Designing a minibinder against ribosomal protein uL18

This site on the large ribosomal subunit protein uL18 mixes two kinds of chemistry. Its strands expose aromatic and aliphatic side chains, while arginines crowd the surface among and around them. A binder has to cover the nonpolar groups while leaving the charged ones with either a partner or access to water.

Target sequence: MEPAAKKAQMRKRRHRRVRKRLEGTPERPRLCVFRSNRHIYAQVIDDWNRRTLASCSSLSRELRDELAHGRSVESAARVGEVLARKCIESGITAVVFDRAGYKYHGRVKALAEAARAQFAEAGVQGF

The starting design was a 92-residue minibinder that laid two helices across the site.

Starting sequence: DYEDMSPEEKKQQNKDMKEMYKANSKELRRKIKRLKKGKPSEEEILSAYYFATDMEHAFAKNPAVSKKLRKIYRKEIKKMKKEYNKVVKKLQ

Predicted starting complex, target first:
């Protein structure tokens, strides 16, 4: 095997080690967020098993009738609240919040704070 | 799930998912382009890695997305992941 290939493999191993702090596990999966001008989407991922354990968005059936879009802070808060409730119902009581490179403000913050409050209201760890 | 939606819901779902995908594919490409321009931090490299992984979950593997769109997105995300891998390889 060429030396360059071994160097690249070792670099990936170092990245994997640092990544472990953010890695979603079955017991503490990773909550991440996507957004667009019209909508916001959040999902809870088990990186060990490569599975989506829960998701919610302004597009979700449970919110579609209530929300016309996900442009507002209020809509983002509702998505966060519903996502946390879905987690609790599925037995997920702790998550790792992944900003996905977004700054912690606006809709991302509103979603995260609402989810955190929902976990707290249920008396569980949350994040 | 997409299959359980009414025809009207499916039409709106496709439209909304296309908008979401377009915005986030642009963001992923921007993250990858940023890695080409200088000495990216480890956090920036991992951010692009996770973003691509998360897009697979949200768009290519999501049962709320039509089977037709899932197939298209899987192919497009795979192409962007290949570009990411090329960029990271050059940083070595």
């Amino acid at each position: 095997m060429e030396p360059a290939a071994k160097k690249a493999q070792m670099r990936k191993r170092r990245h994997r080690r640092v990544r472990k702090r953010l890695e979603g596990t079955p017991e503490r999966p990773r909550l991440c967020v996507f957004r667009s001008n019209r909508h916001i989407y959040a999902q809870v991922i088990d990186d060990w098993n490569r599975r989506t354990l829960a998701s919610c968005s302004s597009l979700s059936r449970e919110l579609r009738d209530e929300l016309a879009h996900g442009r507002s802070v209020e809509s983002a808060a509702r998505v966060g609240e519903v996502l946390a409730r879905k987690c609790i119902e599925s037995g997920i009581t702790a998550v790792v919040f992944d900003r996905a490179g977004y700054k912690y403000h606006g809709r991302v913050k509103a979603l995260a704070e609402a989810a955190r409050a929902q976990f707290a209201e249920a008396g569980v760890q949350g994040f | 799930d997409y299959e359980d939606m009414s025809p009207e819901e499916k039409k709106q779902q496709n439209k909304d998912m296309k908008e979401m995908y377009k915005a986030n594919s642009k963001e992923l490409r921007r993250k990858i382009k940023r890695l080409k321009k200088g000495k990216p931090s480890e956090e920036e490299i991992l951010s692009a890695y996770y973003f691509a992984t998360d897009m697979e979950h949200a768009f290519a593997k999501n049962p709320a997305v039509s089977k037709k769109l899932r197939k298209i997105y899987r192919k497009e995300i795979k192409k962007m992941k290949k570009e990411y891998n090329k960029v990271v390889k050059k940083l070595q």

All structures and outcomes described here were computed, and none was measured. Each variant was made from the baseline, the best design up to that point, and compared with it.

The first variant was Q13N+E27R, both in binder helix 1. Q13 had hydrogen-bonded to target R64, and E27 had no consistent partner. Following these changes, the binder was predicted to bind more tightly, and the pair entered the baseline. N13 only grazed target L59 and R64, whereas R27 lay against target Y102 and hydrogen-bonded to the backbone of G101. That new reach plausibly outweighed the nearby like charge of target R35, although this variant alone could not separate the two changes.

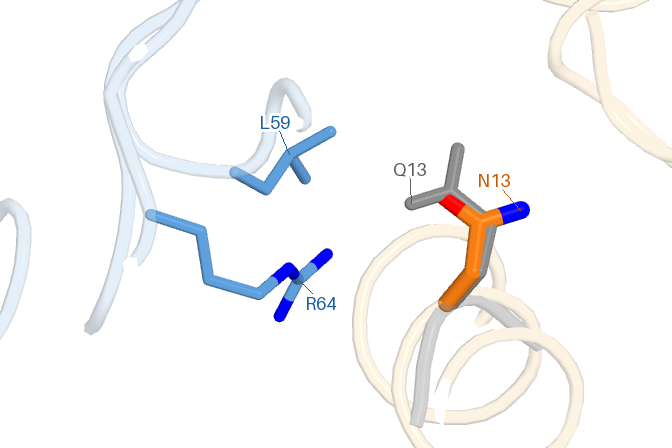
Q13N near target L59 and R64, with the old side chain in gray, the new one in orange and target residues in blue. Throughout, dashed lines are the polar contacts of just the one model drawn; some don't hold up in repeat predictions, and the text doesn't count them.

L46D+F51Y altered helix 2, where L46 had rested on target H15, V18 and R19, and F51 on target F34 and A100. The computed verdict was that binding worsened, so neither change was kept. D46 lost the leucine's contacts and merely brushed target L22. Y51 retained its ring contacts and added a hydrogen bond to target Y102. Lost packing against the target helix was a possible cause, but the cost could not be assigned to one change.

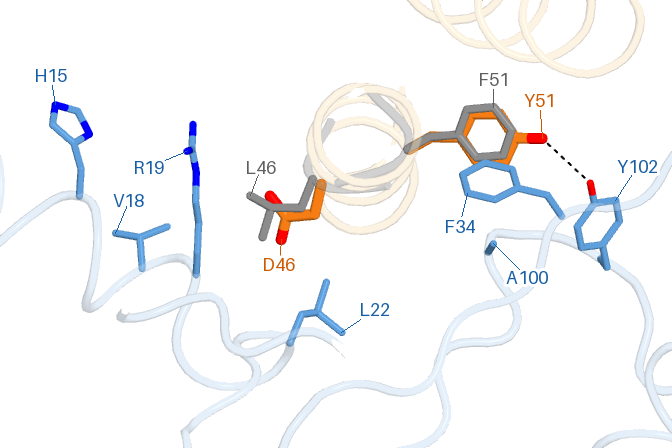
L46D+F51Y with target H15, V18, R19, L22, F34, A100 and Y102.

K61N replaced a helix 2 lysine that had only skimmed target R50. It left the predicted hold on the target about as it was, and the baseline stood. N61 had no lasting contact, while binder L46 picked up target L22. Position 61 seemed too peripheral to matter much.

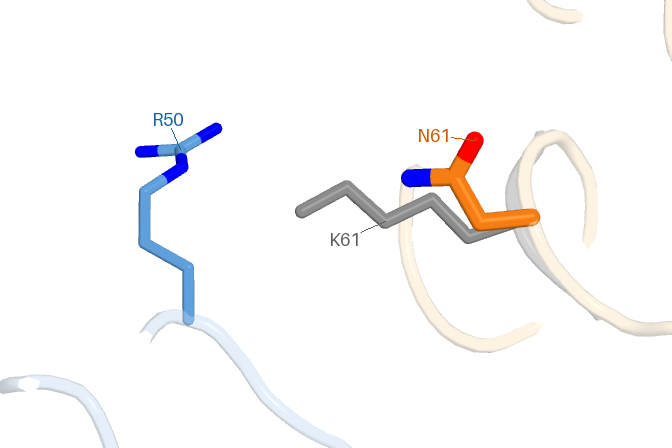
K61N beside target R50.

D54Y changed a residue in the middle of the interface. D54 had formed a salt bridge with target R30, touched C32 and F34, and made a backbone hydrogen bond to Q43, all while sitting near the like charge of target D98. According to the prediction, D54Y made the binder far worse at holding the target, and it was dropped. Y54 contacted target C32, F34 and A100 but lost the polar links. In helix 1, binder D16 lost its salt bridge, and E19 its hydrogen bonds to target S36 and R38. The ring was probably too bulky to fit without shifting the binder.

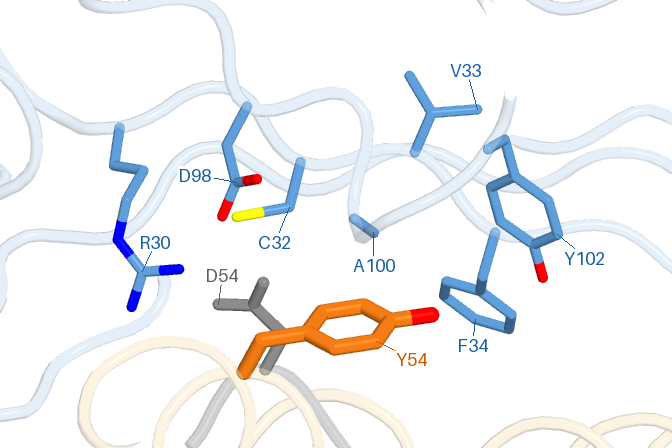
D54Y among target R30, C32, F34, D98, A100 and Y102.

F51K+D54P replaced both the ring that covered target F34 and A100 and the aspartate paired with target R30. Following these changes, the binder was expected to bind far less tightly, and the baseline was retained. The binder adopted a different pose, with K51 just reaching target L22 and D98 and P54 making a backbone hydrogen bond to target R30. Proline may have distorted helix 2, and lysine may have suited the nonpolar patch poorly. Either could have displaced the binder.

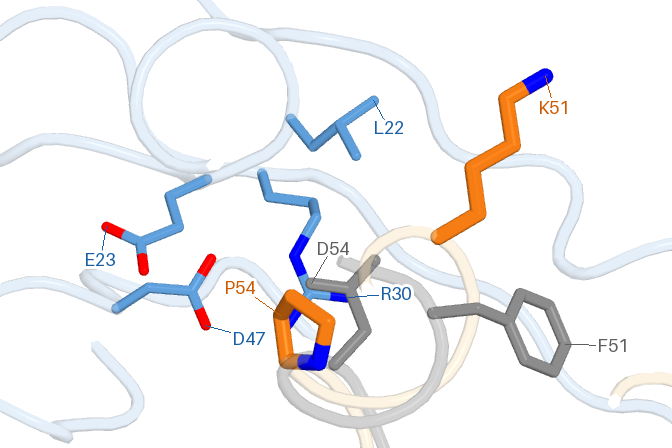
F51K+D54P, with the binders superimposed, near target L22, E23, R30 and D47.

T53V exchanged a hydroxyl for a methyl group on a helix 2 residue in faint contact with target R30 and D47. The modelled verdict was improved binding, and V53 joined the baseline. Its own contacts stayed just as faint, but binder M20 now met target I40, binder E42 formed a salt bridge with target R11, and binder E43 reached target V18. The local contacts did not explain the gain. A nonpolar side chain of the same size may have let the helix settle better.

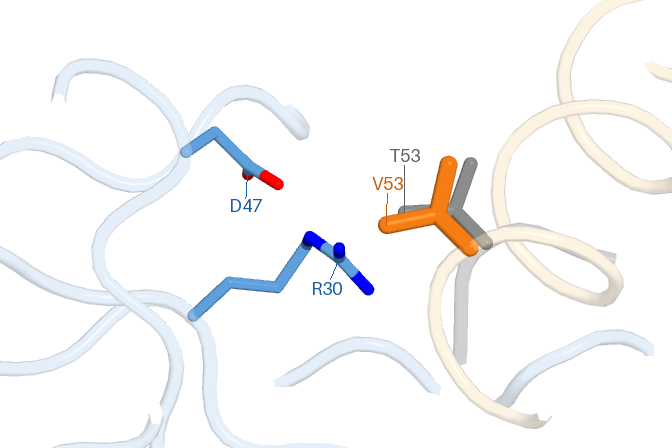
T53V beside target R30 and D47.

M20A shortened a helix 1 methionine that had spread across target F34, R35, S36, H39 and I40. The change left the computed hold roughly level with the baseline and was not adopted. A20 touched only target Y41, which lost its contacts with binder A58 and N62, and the salt bridge from binder E42 also disappeared. Methionine apparently contributed less than its broad footprint suggested.

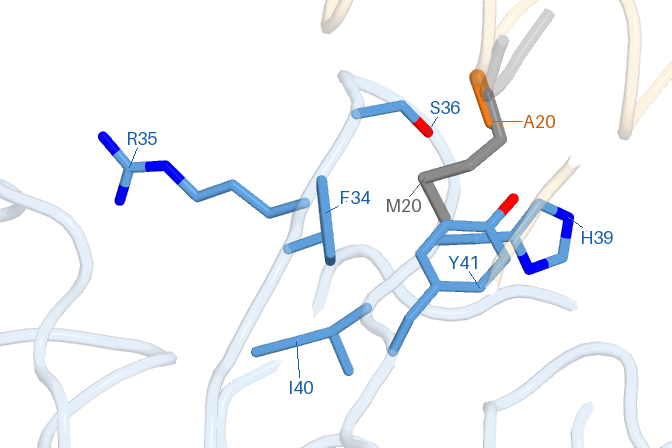
M20A with target F34, R35, S36, H39, I40 and Y41.

H57P replaced a helix 2 histidine that had nestled against target I45, R50 and R51 and hydrogen-bonded to T52. In the prediction, this made the binder far worse at holding the target, so H57 stayed. The variant could not be placed reliably, leaving no new contacts to interpret. Proline removes both the imidazole ring and a backbone NH that a helix needs, so lost contacts and helix distortion were both plausible causes.

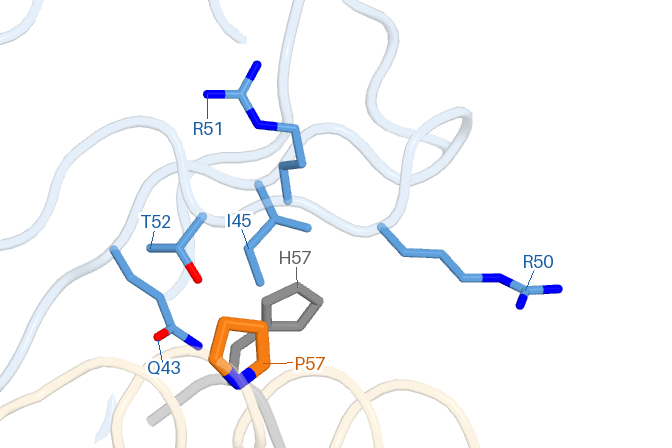
H57P overlaid on the baseline pose, with target Q43, I45, R50, R51 and T52.

D54S returned to the aspartate that paired with target R30 and lay close to target D98. Following this change, the binder was predicted to bind more tightly, and S54 was carried forward. Serine hydrogen-bonded to target R30 and preserved both the F34 contact and the backbone hydrogen bond to Q43. It probably relieved repulsion from target D98 while still offering the arginine a partner. Tyrosine and proline had also removed the charge, but serine did so without a bulky ring or a constrained backbone.

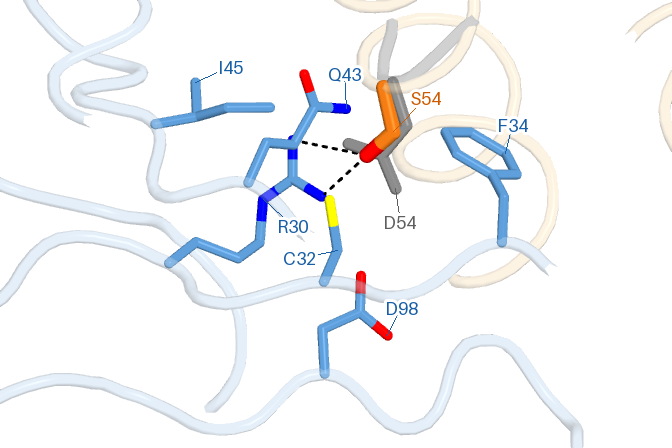
D54S among target R30, C32, F34, Q43, I45 and D98.

N13Q restored the original glutamine where N13 had grazed target L59 and R64. The verdict on predicted binding was steady, and the baseline kept N13. Q13 only brushed target L59, while binder E9 gained contact with target R64. Since the reversal mattered so little, E27R was the likelier source of the first variant's gain.

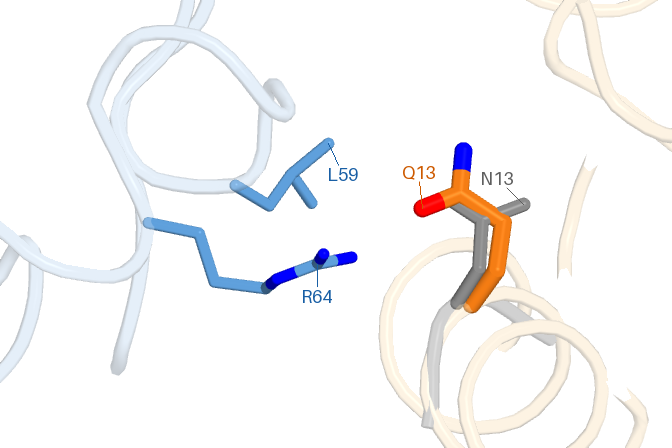
N13Q near target L59 and R64.

M20N put a short amide in place of the methionine lying over target F34, R35, S36, H39 and I40. It left the modelled hold looser than the baseline's and was discarded. N20 contacted only target Y41. Binder E19 lost its hydrogen bond to the backbone of target R38, although binder R27 and Y50 gained hydrogen bonds. Alanine had given up the same packing at no clear cost, so the likelier problem was a polar group partly withdrawn from water without a partner.

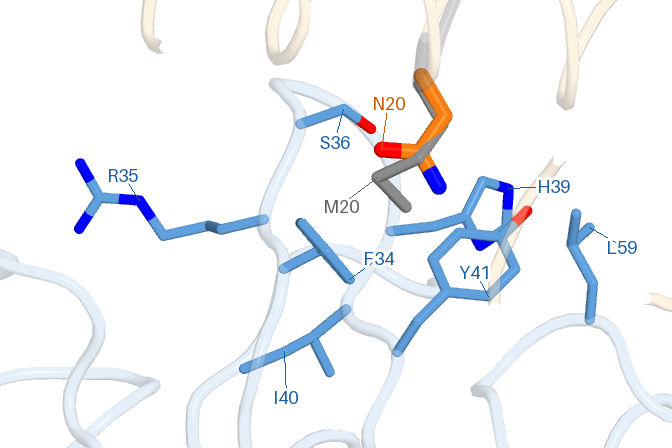
M20N with target F34, R35, S36, H39, I40, Y41 and L59.

V53I added one carbon to the valine that lightly touched target R30 and D47. According to the calculation, it made the binder far worse at holding the target, and V53 remained. The binder took up another pose, in which I53 just reached target R50. Together with T53V, this suggested a position with little spare room, although the sparse contacts gave no direct explanation for so large a loss.

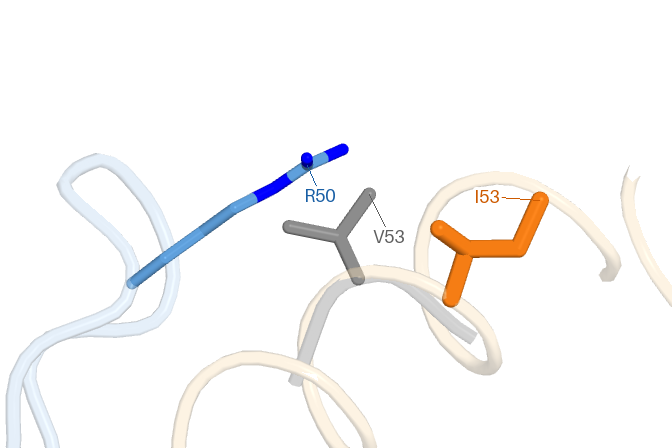
V53I, with the binders superimposed, beside target R50.

N24Q+N62D changed two asparagines. N24, in helix 1, had touched target F34 and hydrogen-bonded to Y102 and the R35 backbone, while N62, in a binder loop, had hydrogen-bonded to target Y41. Following these changes, the binder was expected to bind about as tightly as the baseline, which was kept. Both new residues held the same partners, which probably explained the tie. Elsewhere, binder F59 reached target F34 and binder R27 bonded to the target A100 backbone, while binder M20 lost target R35.

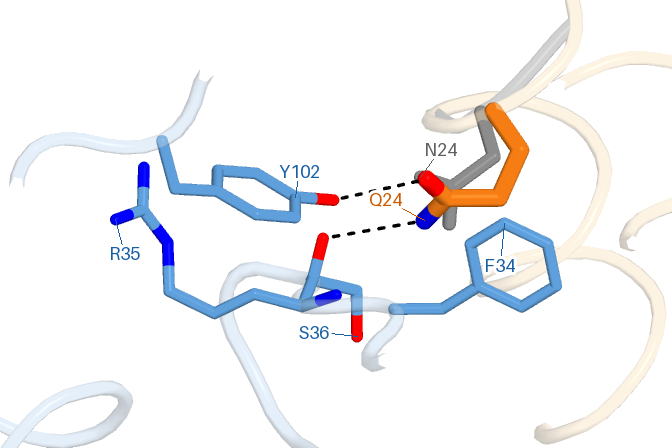
N24Q with target F34, R35, S36 and Y102.

M20L substituted a branched side chain for the methionine covering target F34 and its neighbors. The computed verdict was steady binding, and M20 stayed. L20 lay against target F34, R35 and Y41. With alanine and leucine tolerated and asparagine disfavored, nonpolar character appeared to matter more here than size.

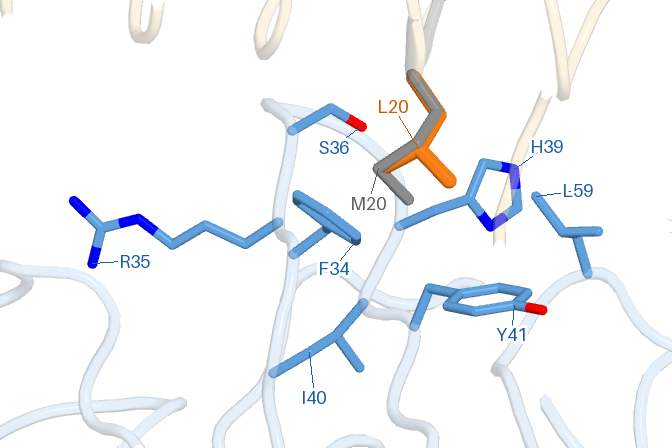
M20L with target F34, R35, S36, H39, I40, Y41 and L59.

N24M+L46D replaced the amide bonded to target R35 and Y102, along with the leucine on target H15, V18 and R19. The pair left the predicted hold essentially unchanged and was not taken up. M24 kept contact with target F34 without the hydrogen bonds, D46 only skimmed target R19, and binder F59 reached target F34. Aspartate at position 46 was thus tolerated in this setting, unlike in L46D+F51Y. Both the accompanying change and the baseline differed, so the reason remained open.

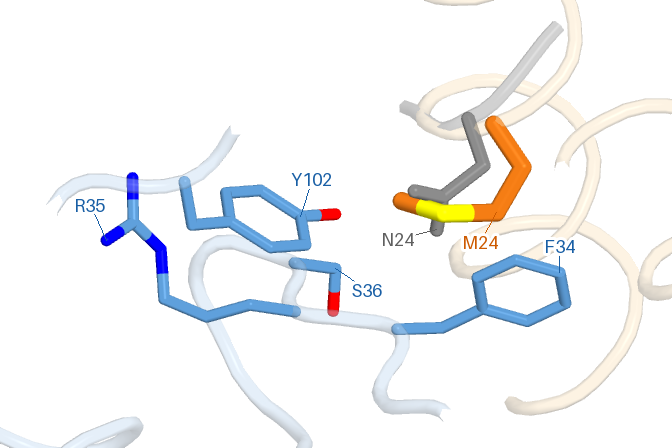
N24M with target F34, R35, S36 and Y102.

L46Q changed only the leucine resting on target H15, V18 and R19. According to the prediction, it made the binder no better or worse at holding the target, and L46 was retained. Q46 still lay along target V18 and R19 and hydrogen-bonded to the V18 backbone, while binder E42 lost its contacts with target R11 and R14. The gain and the losses may have offset each other.

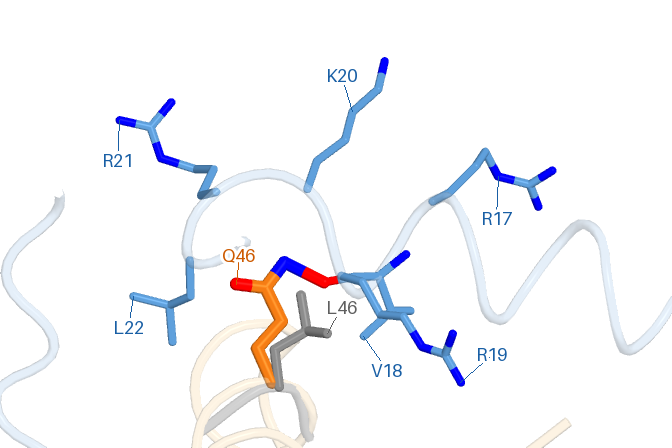
L46Q, with the binders superimposed, along target R17 through L22.

F51Y added a hydroxyl to the ring seated on target F34 and A100. Following this change, the modelled binder bound about as tightly as the baseline, so F51 stayed. Y51 kept the same packing, this time without a hydrogen bond to target Y102, and binder R27 bonded to the target A100 backbone. The ring seemed to be the useful part. The earlier loss with L46D+F51Y may therefore have depended on that combination or on the older baseline.

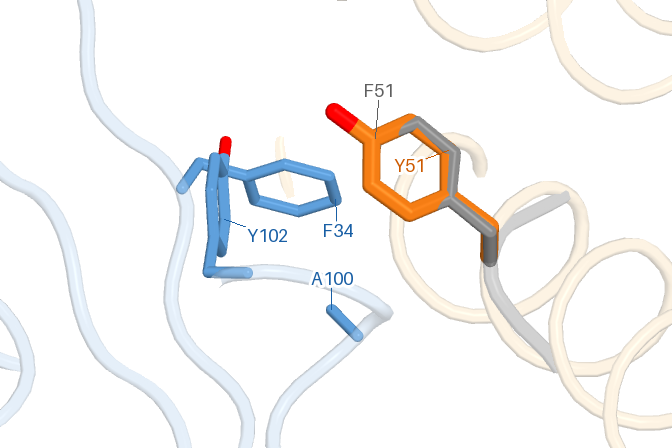
F51Y with target F34, A100 and Y102.

D4E+N24M lengthened a loop residue that had grazed target R61 and replaced the asparagine bonded to target R35 and Y102. The predicted verdict was steady binding, and neither change was kept. E4 remained marginal, while M24 lay against target F34 and R35. Binder F59 again reached target F34, and binder E19 lost its hydrogen bonds to the backbone of target N37 and R38. Added nonpolar contact may have compensated for the lost polar links.

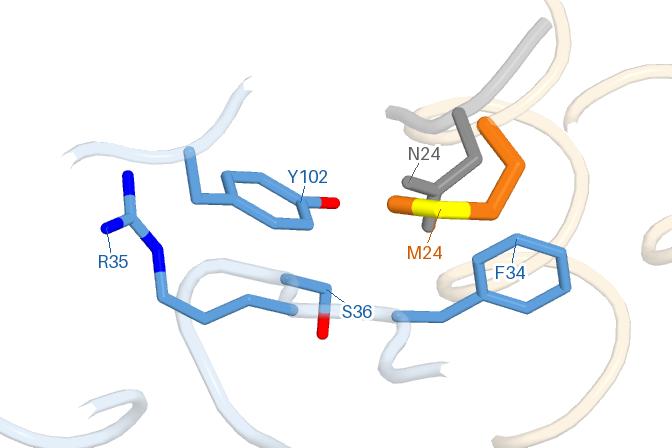
N24M beside target F34, R35, S36 and Y102.

The best design overall carried Q13N+E27R+T53V+D54S. It was predicted to bind far better than the starting design, and its interface was modelled with confidence.

Final sequence: DYEDMSPEEKKQNNKDMKEMYKANSKRLRRKIKRLKKGKPSEEEILSAYYFAVSMEHAFAKNPAVSKKLRKIYRKEIKKMKKEYNKVVKKLQ

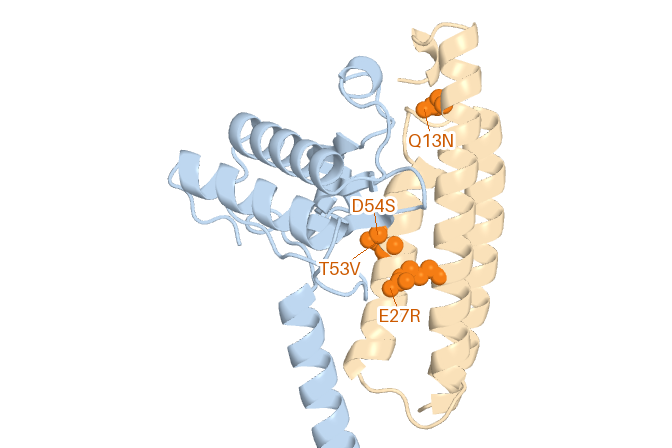
The whole final complex, with the target in pale blue, the binder in pale orange and the side chains changed by Q13N+E27R+T53V+D54S as orange spheres.

The predictions favored a binder with an intact helix 2 fitted closely against the target's strands. Its most sensitive positions called for valine at 53, a small neutral hydrogen-bonding side chain at 54 near target R30 and D98, and the native histidine at 57 against target I45, R50, R51 and T52. An aromatic ring at binder position 51, either phenylalanine or tyrosine, joined M55 and A58 in covering target F34. On helix 1, the models favored a nonpolar residue at 20 and, by inference, arginine at 27 reaching target G101 and Y102. Binder E9, E42 and E43 paired with outlying target arginines, although their contributions were not tested.

Binder positions 4, 13, 24, 61 and 62 tolerated the substitutions tried, and position 46 accepted glutamine, with mixed evidence for aspartate. The predictions argued against extra bulk at 53 or 54, asparagine at 20, and proline in the stretch of helix 2 that crossed the target's strands.